Biochemist: The target is a bacterial DUF3368 domain-containing protein.

Target sequence: MPETEELVINTGPLLALIAGIGDLSLLELLYKRVLVPFEVCQEIEAGGSSDFGVSEFRRSNFIEKRSNPLTITPFLRNALDLGEASVIQLALDENIHTAKKDGFGFSMREAISRMQSQGIYLSQKVVDFALKQVNEM

Starting minibinder: SEKDDKKFEEFAEKFVRKLRGAKSVSEMQKAMKEYEEEIKELDEEDQEDAKQVALLFGFFFFFNLNN

A model of the two together, with the target as the first chain:
């Protein structure tokens, strides 16, 4: 089982959490420290034609919203978009192991199990849909 | 209802596909906003199911292990 206490998180997952449960408090329950790079903060605050999620992000005071730009290695920036590169760079700078852009290191089935252990009810229709999407049926 | 089940699956598949392909904050926010509006056509039970889809895929991205 993962023993991670710290998380660096990108824009997409943040917005998805807000869409699904309306706030980010689940992150506070699961991690002792949640970090968002300056570059991701900037994207959330300034980047969209939509203000979706901005108010909830601003209200989430438990999140360590970094105020200074990172020095991102050319290899990361050339391989990934700015948000993705910043997440990995911040994780490297902080020696945090839960920052990968593609793949969060455990299966959808495990994710479902962890959500249910936190008291989140998931209908069978939703479970079946999710497992089908990631081919874990 | 069965017609709402088909709409649920259609909306959810489109949402997951759009999130998977998004290349900017603007595209992500647009996908979220569009999904939020589309699921209002569903009855309340299916709307809750649709919100759970967003939670699962967001939650899936947050439990990242480097093993």
């Amino acid at each position: 089982m993962p023993e991670t206490e710290e998380l660096v998180i990108n824009t997409g997952p943040l917005l998805a959490l807000i869409a699904g449960i309306g706030d980010l408090s689940l992150l506070e329950l699961l991690y002792k420290r949640v970090l968002v790079p300056f570059e991701v903060c900037q994207e959330i605050e300034a980047g969209g034609s939509s203000d979706f999620g901005v108010s909830e992000f601003r209200r989430s005071n438990f999140i360590e919203k970094r105020s200074n730009p990172l020095t991102i290695t050319p290899f990361l920036r050339n391989a990934l978009d700015l948000g993705e590169a910043s997440v990995i760079q911040l994780a490297l700078d902080e020696n945090i192991h839960t920052a990968k852009k593609d793949g969060f290191g455990f299966s959808m089935r495990e994710a479902i199990s962890r959500m249910q252990s936190q008291g989140i009810y998931l209908s069978q229709k939703v479970v079946d849909f999710a497992l089908k999407q990631v081919n874990e049926m | 209802s069965e017609k709402d089940d088909k709409k649920f699956e259609e909306f959810a598949e489109k949402f997951v596909r759009k999130l998977r392909g998004a290349k900017s904050v603007s595209e992500m926010q647009k996908a979220m906003k569009e999904y939020e509006e589309e699921i209002k056509e569903l009855d309340e039970e299916d709307q809750e199911d649709a919100k759970q889809v967003a939670l699962l895929f967001g939650f899936f991205f947050f439990f990242n292990l480097n093993n």

Structural biologist: None of these binders has been made or tested; all structures and binding effects are predictions.

Biochemist: Are the binder mutations A12L, V25I, L55F and L56A likely to reinforce the interaction?

Structural biologist: No, they likely undermine it, so the starting design remains the incumbent. There, binder L56 on helix 3 rests against target M108, I112 and M115, and alanine may be too short to fill that hydrophobic patch. The mutant has no reliable pose to confirm this.

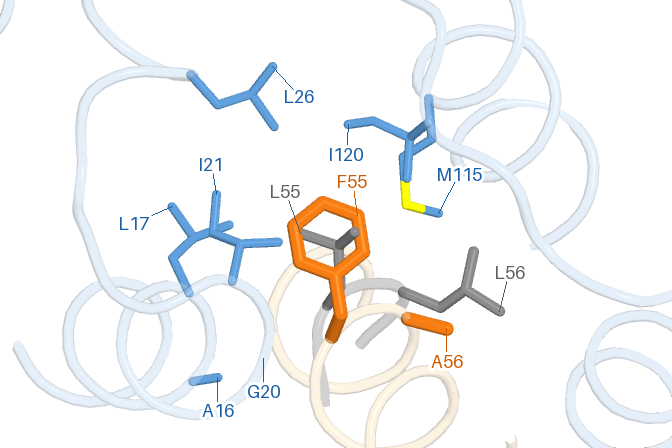
Binder L55F and L56A near target I21, L26 and M115, with old side chains gray, new ones orange and target residues blue. Here and below, any dashes link polar atoms that lie close in one sampled model; the discussion ignores those that don't recur across predictions.

Biochemist: Predict how E36F and F60Y affect complex formation.

Structural biologist: It is predicted to be favoured, and both mutations carry forward. On binder helix 2, E36 has no steady partner, whereas F36 meets target A19. Binder Y60 keeps target M108 and adds S107 and V134. Either ring could help by burying more surface.

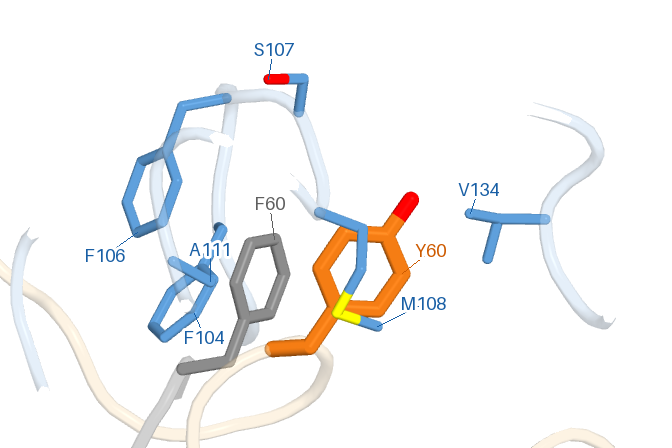
Binder F60Y with target S107, M108 and V134.

Biochemist: What do M32S, K33E, F59Y and F63M do to affinity?

Structural biologist: They raise predicted affinity greatly, and all four are kept. In a shifted pose, binder Y59 extends beyond target A111 and M115 to L26, L30, F106 and R114, and hydrogen-bonds to Y31. Binder S32 trades hydrophobic packing for a hydrogen bond to the backbone of target G20. Binder M63 meets target L7 and F106, while K33E removes a salt bridge to target D51. The tyrosine's broad packing is plausibly useful, but its share isn't isolated.

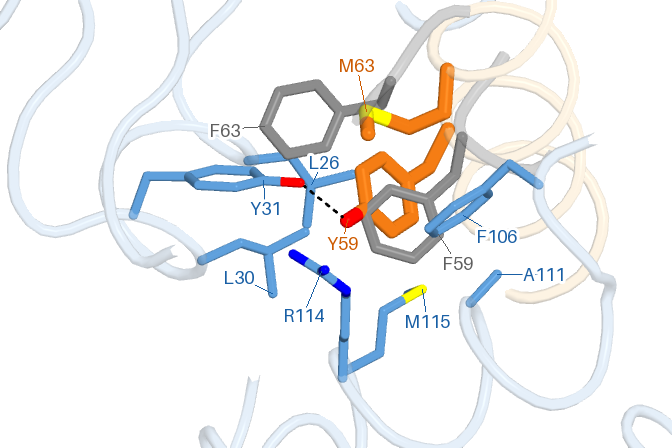
Binder F59Y and F63M with target Y31, F106, R114 and M115.

Biochemist: Is the Q29D, D46H, F57M, F61Q mutant worse at binding than the incumbent?

Structural biologist: No, it's predicted to be better and becomes the incumbent. The pose shifts again: binder position 29 leaves target F52 to hydrogen-bond with T73 and touch P74, and binder F36 reaches target F75. Binder M57 retains target M108, A130 and Q133 but loses F129. D46H gives up a salt bridge to target K125, and binder position 61 has no steady contact either way. Reseating helix 2 may explain the gain.

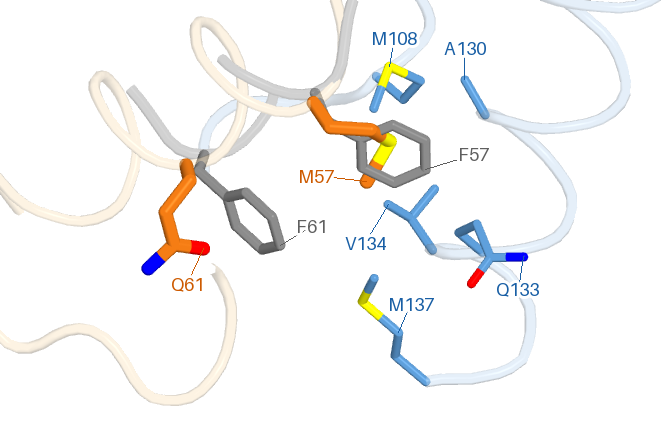
Binder F57M and F61Q with target M108, A130 and Q133, the old binder overlaid on the new pose.

Biochemist: Assess whether R20K, A54S, L55Y and Y59D damage binding.

Structural biologist: They do; predicted binding suffers badly, with no dependable pose. In the incumbent, binder Y59 now lies among target I88, L92, F106, A111 and M115 and hydrogen-bonds to R114. Binder L55 touches target L80, M115 and I120. Aspartate probably suits the first, largely nonpolar pocket poorly, and tyrosine may crowd the second.

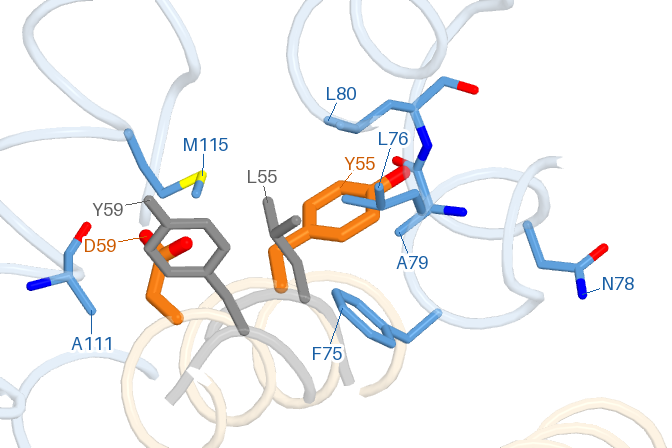
Binder Y59D and L55Y overlaid on the incumbent's pose, near target L80, A111 and M115.

Biochemist: Are M28I and Y60F likely to reinforce the interaction?

Structural biologist: No, they likely leave it about as is, and the incumbent stays. Binder position 28 still touches target F75, and position 60 keeps target F106, S107, M108 and V134. That ring apparently manages without its hydroxyl.

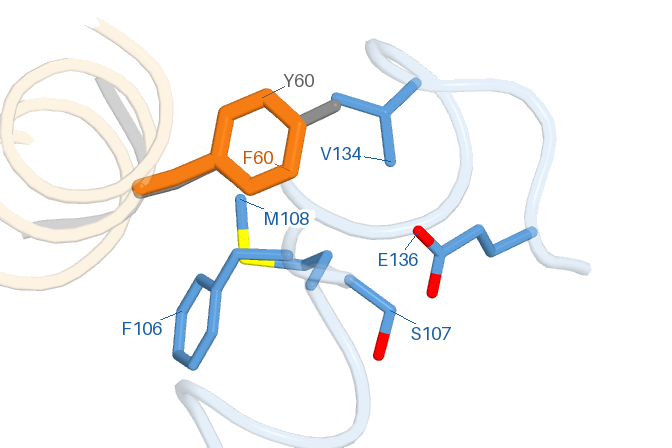
Binder Y60F with target F106, S107, M108 and V134.

Biochemist: What do you predict for complex formation with H46K and Y59W?

Structural biologist: It is predicted to be strongly disfavoured. Binder K46 brings a positive charge close to target K125. Binder W59 keeps target F106, A111 and M115 but loses I88, L92 and the R114 hydrogen bond. Repulsion, an oversized ring or both could be responsible.

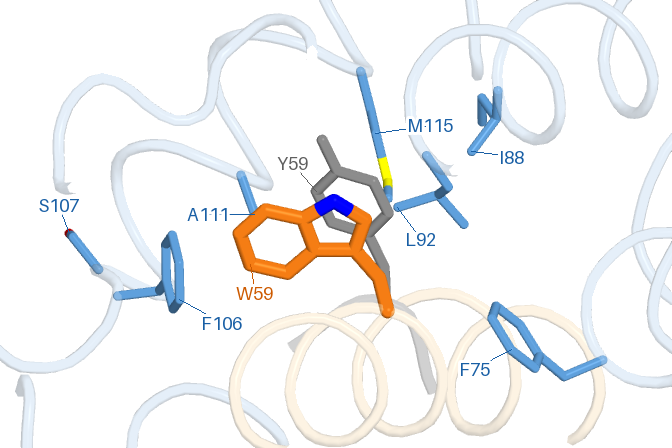
Binder Y59W with target I88, L92, F106 and M115.

Biochemist: What happens to affinity with E13K and L55R?

Structural biologist: Predicted affinity falls sharply. Binder position 13 still touches target F129, but binder R55 abandons target L80, M115 and I120 for I21. The pose shifts, and helix 2 loses contacts with target T73 and P74. The leucine's greasy site probably cannot accommodate a charge.

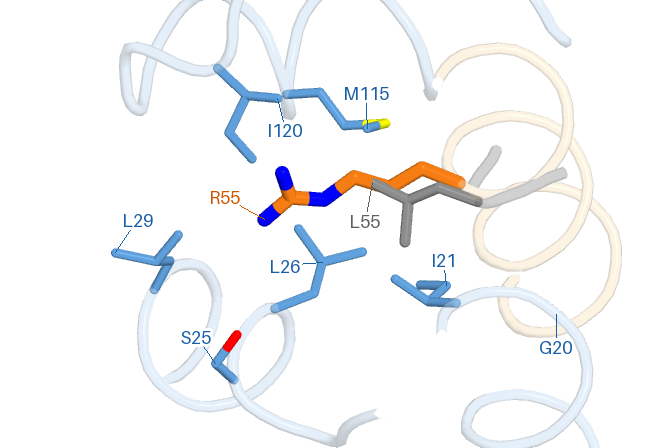
Binder L55R with target I21, M115 and I120, the old binder overlaid on the new pose.

Biochemist: Does the F8D, E33D, K51R, L56K mutant bind worse than the incumbent?

Structural biologist: Yes, far worse by prediction, in a shifted pose. Binder K56 loses the leucine's packing against target I112, L122 and A130, and F8D removes contact with target K125. Binder D33 and R51 keep their partners, with D33 adding a hydrogen bond to target N78. Exchanging hydrophobic contacts for charges is the likely cost.

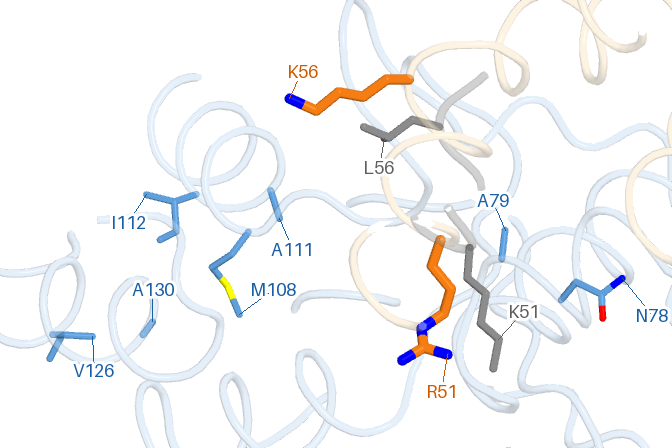
Binder L56K and K51R with target A79, I112 and A130.

Biochemist: Do F8M, D29M, F36L and D49N damage binding?

Structural biologist: They do; modelled binding suffers severely, and the mutant can't be placed reliably. In the incumbent, binder D49 hydrogen-bonds to target S123 and pairs with K125, while binder D29 bonds to target T73. Asparagine cannot form that salt bridge, and methionine is a poor hydrogen-bond partner. Two contacting rings go too, so the cause is uncertain.

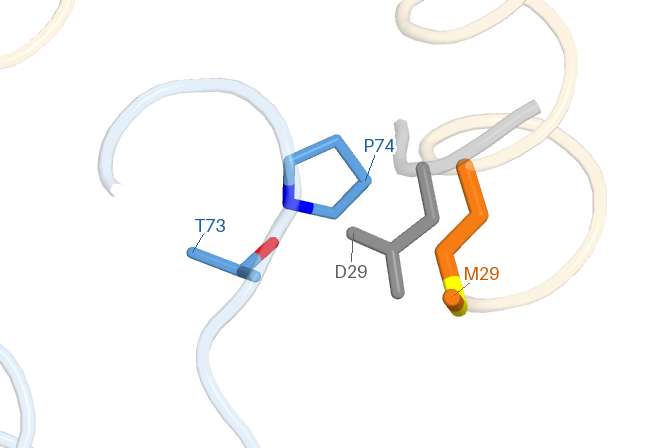
Binder D29M overlaid on the incumbent's pose, beside target T73 and P74.

Biochemist: Is the interaction likely to be reinforced by F8V, D29T, Q52E and Y59K?

Structural biologist: No, it's likely to be greatly undermined, and no convincing pose emerges. Binder Q52 normally hydrogen-bonds to the target backbone at Y121 and S123, and glutamate lacks its amide donor. Y59K also removes the pocket-filling ring. Either could contribute.

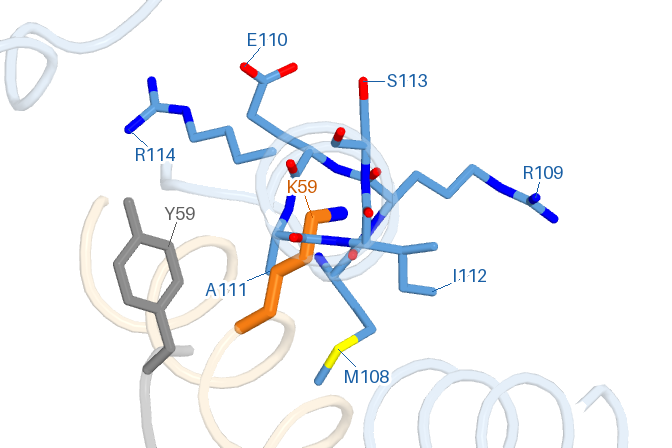
Binder Y59K overlaid on the incumbent's pose, near target A111 and R114.

Biochemist: Predict the effect of A12G, E13K, F36L and V53L on complex formation.

Structural biologist: It is predicted to be heavily disfavoured. Binder G12 only grazes target F129, which alanine packs against, and binder L36 loses target F75. Binder L53 keeps target V126 and F129, yet binder D49 loses its salt bridge. Thinner packing may matter, as may glycine's tendency to loosen helices.

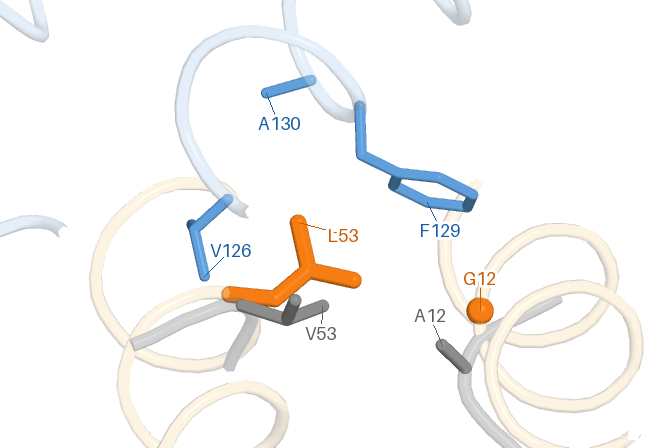
Binder V53L and A12G with target V126, F129 and A130.

Biochemist: What do E13M, R20K, V25A and K51L do to affinity?

Structural biologist: They greatly reduce computed affinity. Binder M13 adds target Q133 and binder L51 adds target N78, but binder D49 loses its bond to target S123, and binder L55 loses target I120. These modest changes don't readily explain so large a drop.

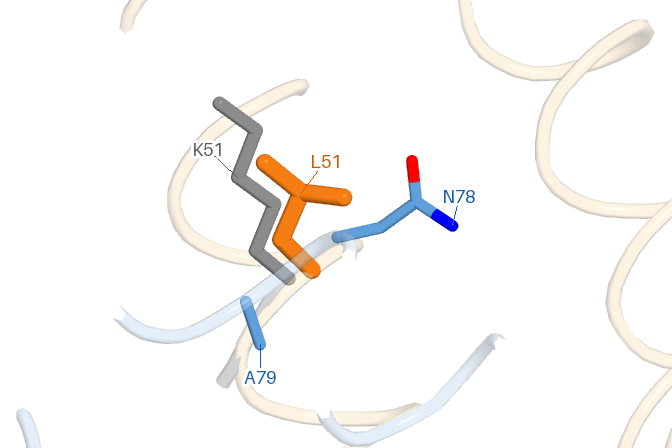
Binder K51L with target N78 and A79.

Biochemist: Is the E33L, F36L, D49E, A54Y mutant a worse binder than the incumbent?

Structural biologist: Yes, it's predicted to be much worse. Binder E49 preserves the links to target S123 and K125, and binder Y54 gains packing against target F75. But the pose moves, and binder positions 33 and 36 let go of target P74, F75 and N78. The new tyrosine may be displacing helix 2.

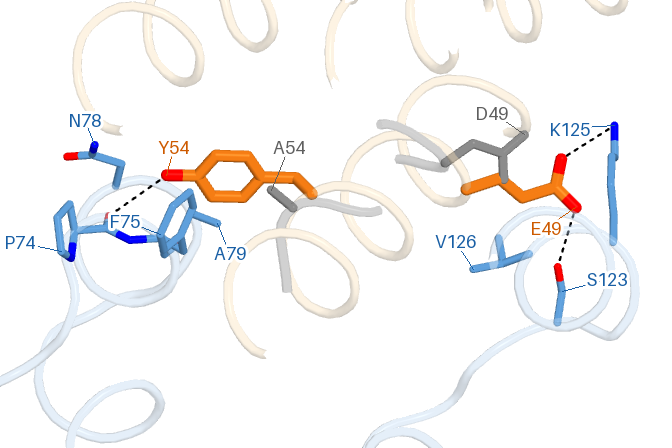
Binder D49E and A54Y with target F75, S123 and K125.

Biochemist: Assess whether V53A and L55D harm binding.

Structural biologist: They do; expected binding suffers greatly. Binder A53 keeps target F129 but no longer reaches V126, and binder D55 has no lasting partner as the pose shifts. As with arginine, a charge at 55 seems ill-suited to the nonpolar site.

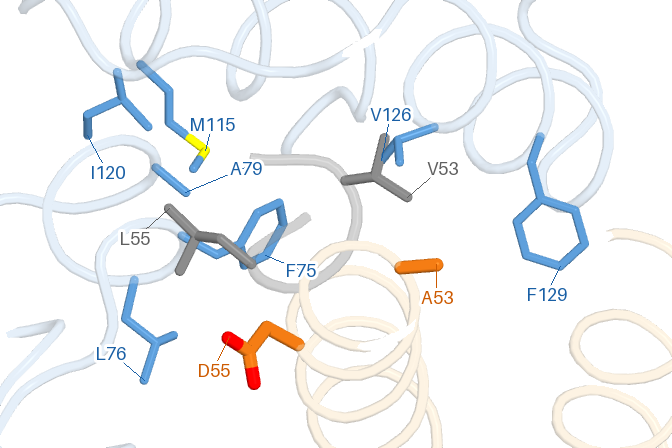
Binder L55D and V53A with target M115, I120, V126 and F129.

Biochemist: Are L55M, Y59N, Y60L and N67P likely to strengthen the interaction?

Structural biologist: No, they likely weaken it drastically, leaving no trustworthy pose. Binder Y59 and Y60 both contact target F106 in the incumbent, while binder N67 hardly touches the target. Losing both rings is a plausible cause, though not separable from the other mutations.

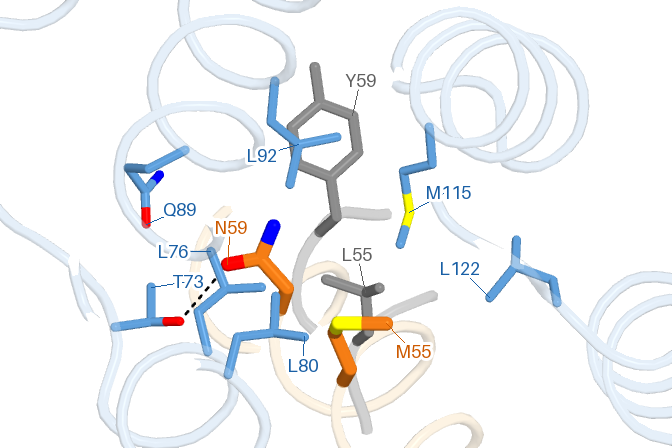
Binder L55M and Y59N with target L80, L92 and M115.

Biochemist: Predict how complex formation responds to L55V and Y59T.

Structural biologist: It is predicted to be strongly disfavoured. Binder V55 retains only target M115, and binder T59 leaves the tyrosine's pocket for target T73 and L76. These short, beta-branched residues probably underfill their sites, and they also suit helices less well.

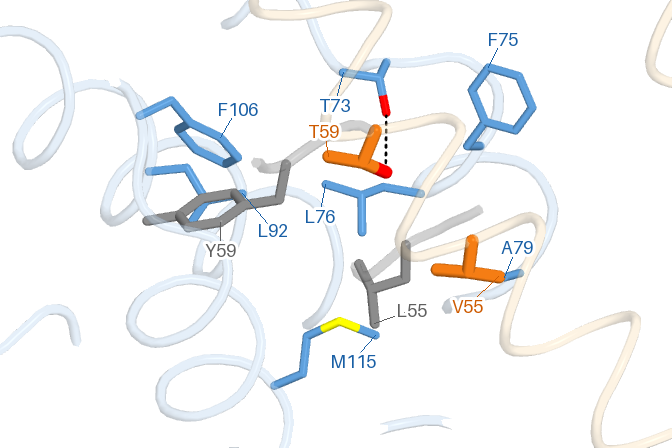
Binder Y59T and L55V with target T73, L76 and M115.

Biochemist: How do A12R and F62Y affect affinity?

Structural biologist: They leave predicted affinity about the same, so neither is kept. Binder R12 still meets target F129, and binder Y62 still meets target F75 and L92. Some packing is lost elsewhere, including binder F8 against target K125 and binder F36 against target F75, so those contacts may be expendable.

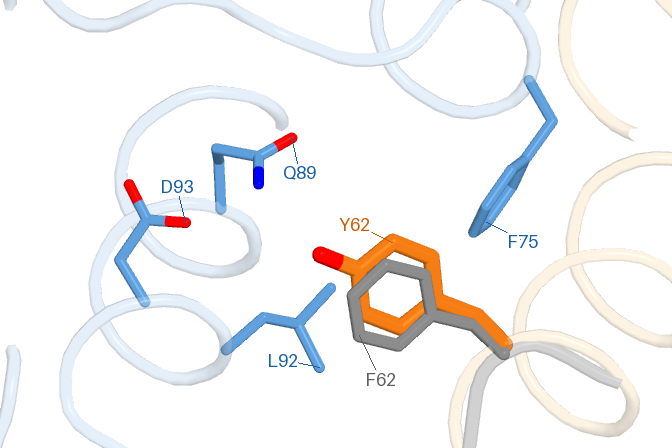
Binder F62Y with target F75 and L92.

Biochemist: Is the D29Y, F36L, G58N, Y59F mutant worse at binding than the incumbent?

Structural biologist: Yes, far worse in the predictions. Binder F59 loses the hydrogen bond to target R114 and moves toward L26 and L30. In that shifted pose, binder Y29 leaves target T73 for A19, binder N58 meets target G20 and I21, and binder L36 has no steady partner. The missing hydroxyl may matter, but so may the added bulk at 29 and 58.

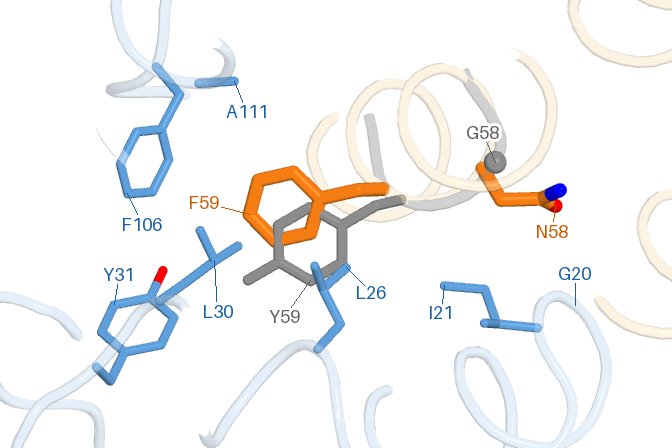
Binder Y59F and G58N with target I21, L26 and F106, the old binder overlaid on the new pose.

Biochemist: Which design is best overall?

Structural biologist: The fourth mutant, carrying Q29D, M32S, K33E, E36F, D46H, F57M, F59Y, F60Y, F61Q and F63M. It is predicted to bind far better than the start, with a confidently modelled interface.

Final sequence: SEKDDKKFEEFAEKFVRKLRGAKSVSEMDKASEEYFEEIKELDEEHQEDAKQVALLMGYYQFMNLNN

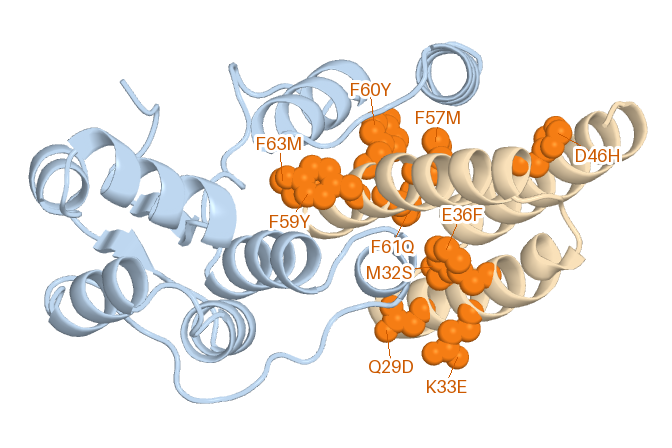
The final complex, with the target pale blue, the binder pale orange and side chains that differ from the start as orange spheres.

Biochemist: What does this target want from a binder?

Structural biologist: The predictions favour a largely hydrophobic helix 3. That means leucines at binder 55 and 56 against target L80, I112, M115 and L122, tyrosine at 59 between target L92, F106 and R114, and aromatic rings at 60 and 62, where phenylalanine and tyrosine both appear acceptable. At the polar edge, binder Q52 bonds to the target backbone and binder D49 pairs with target K125. Helix 1 covers target F129, while helix 2, including binder D29 and F36, holds target T73 to F75.

They disfavour mutants with charged or smaller residues at binder 55 or 56, and every tried replacement of Y59, even aromatic ones. Because the mutations all come in groups, these preferences remain inferences.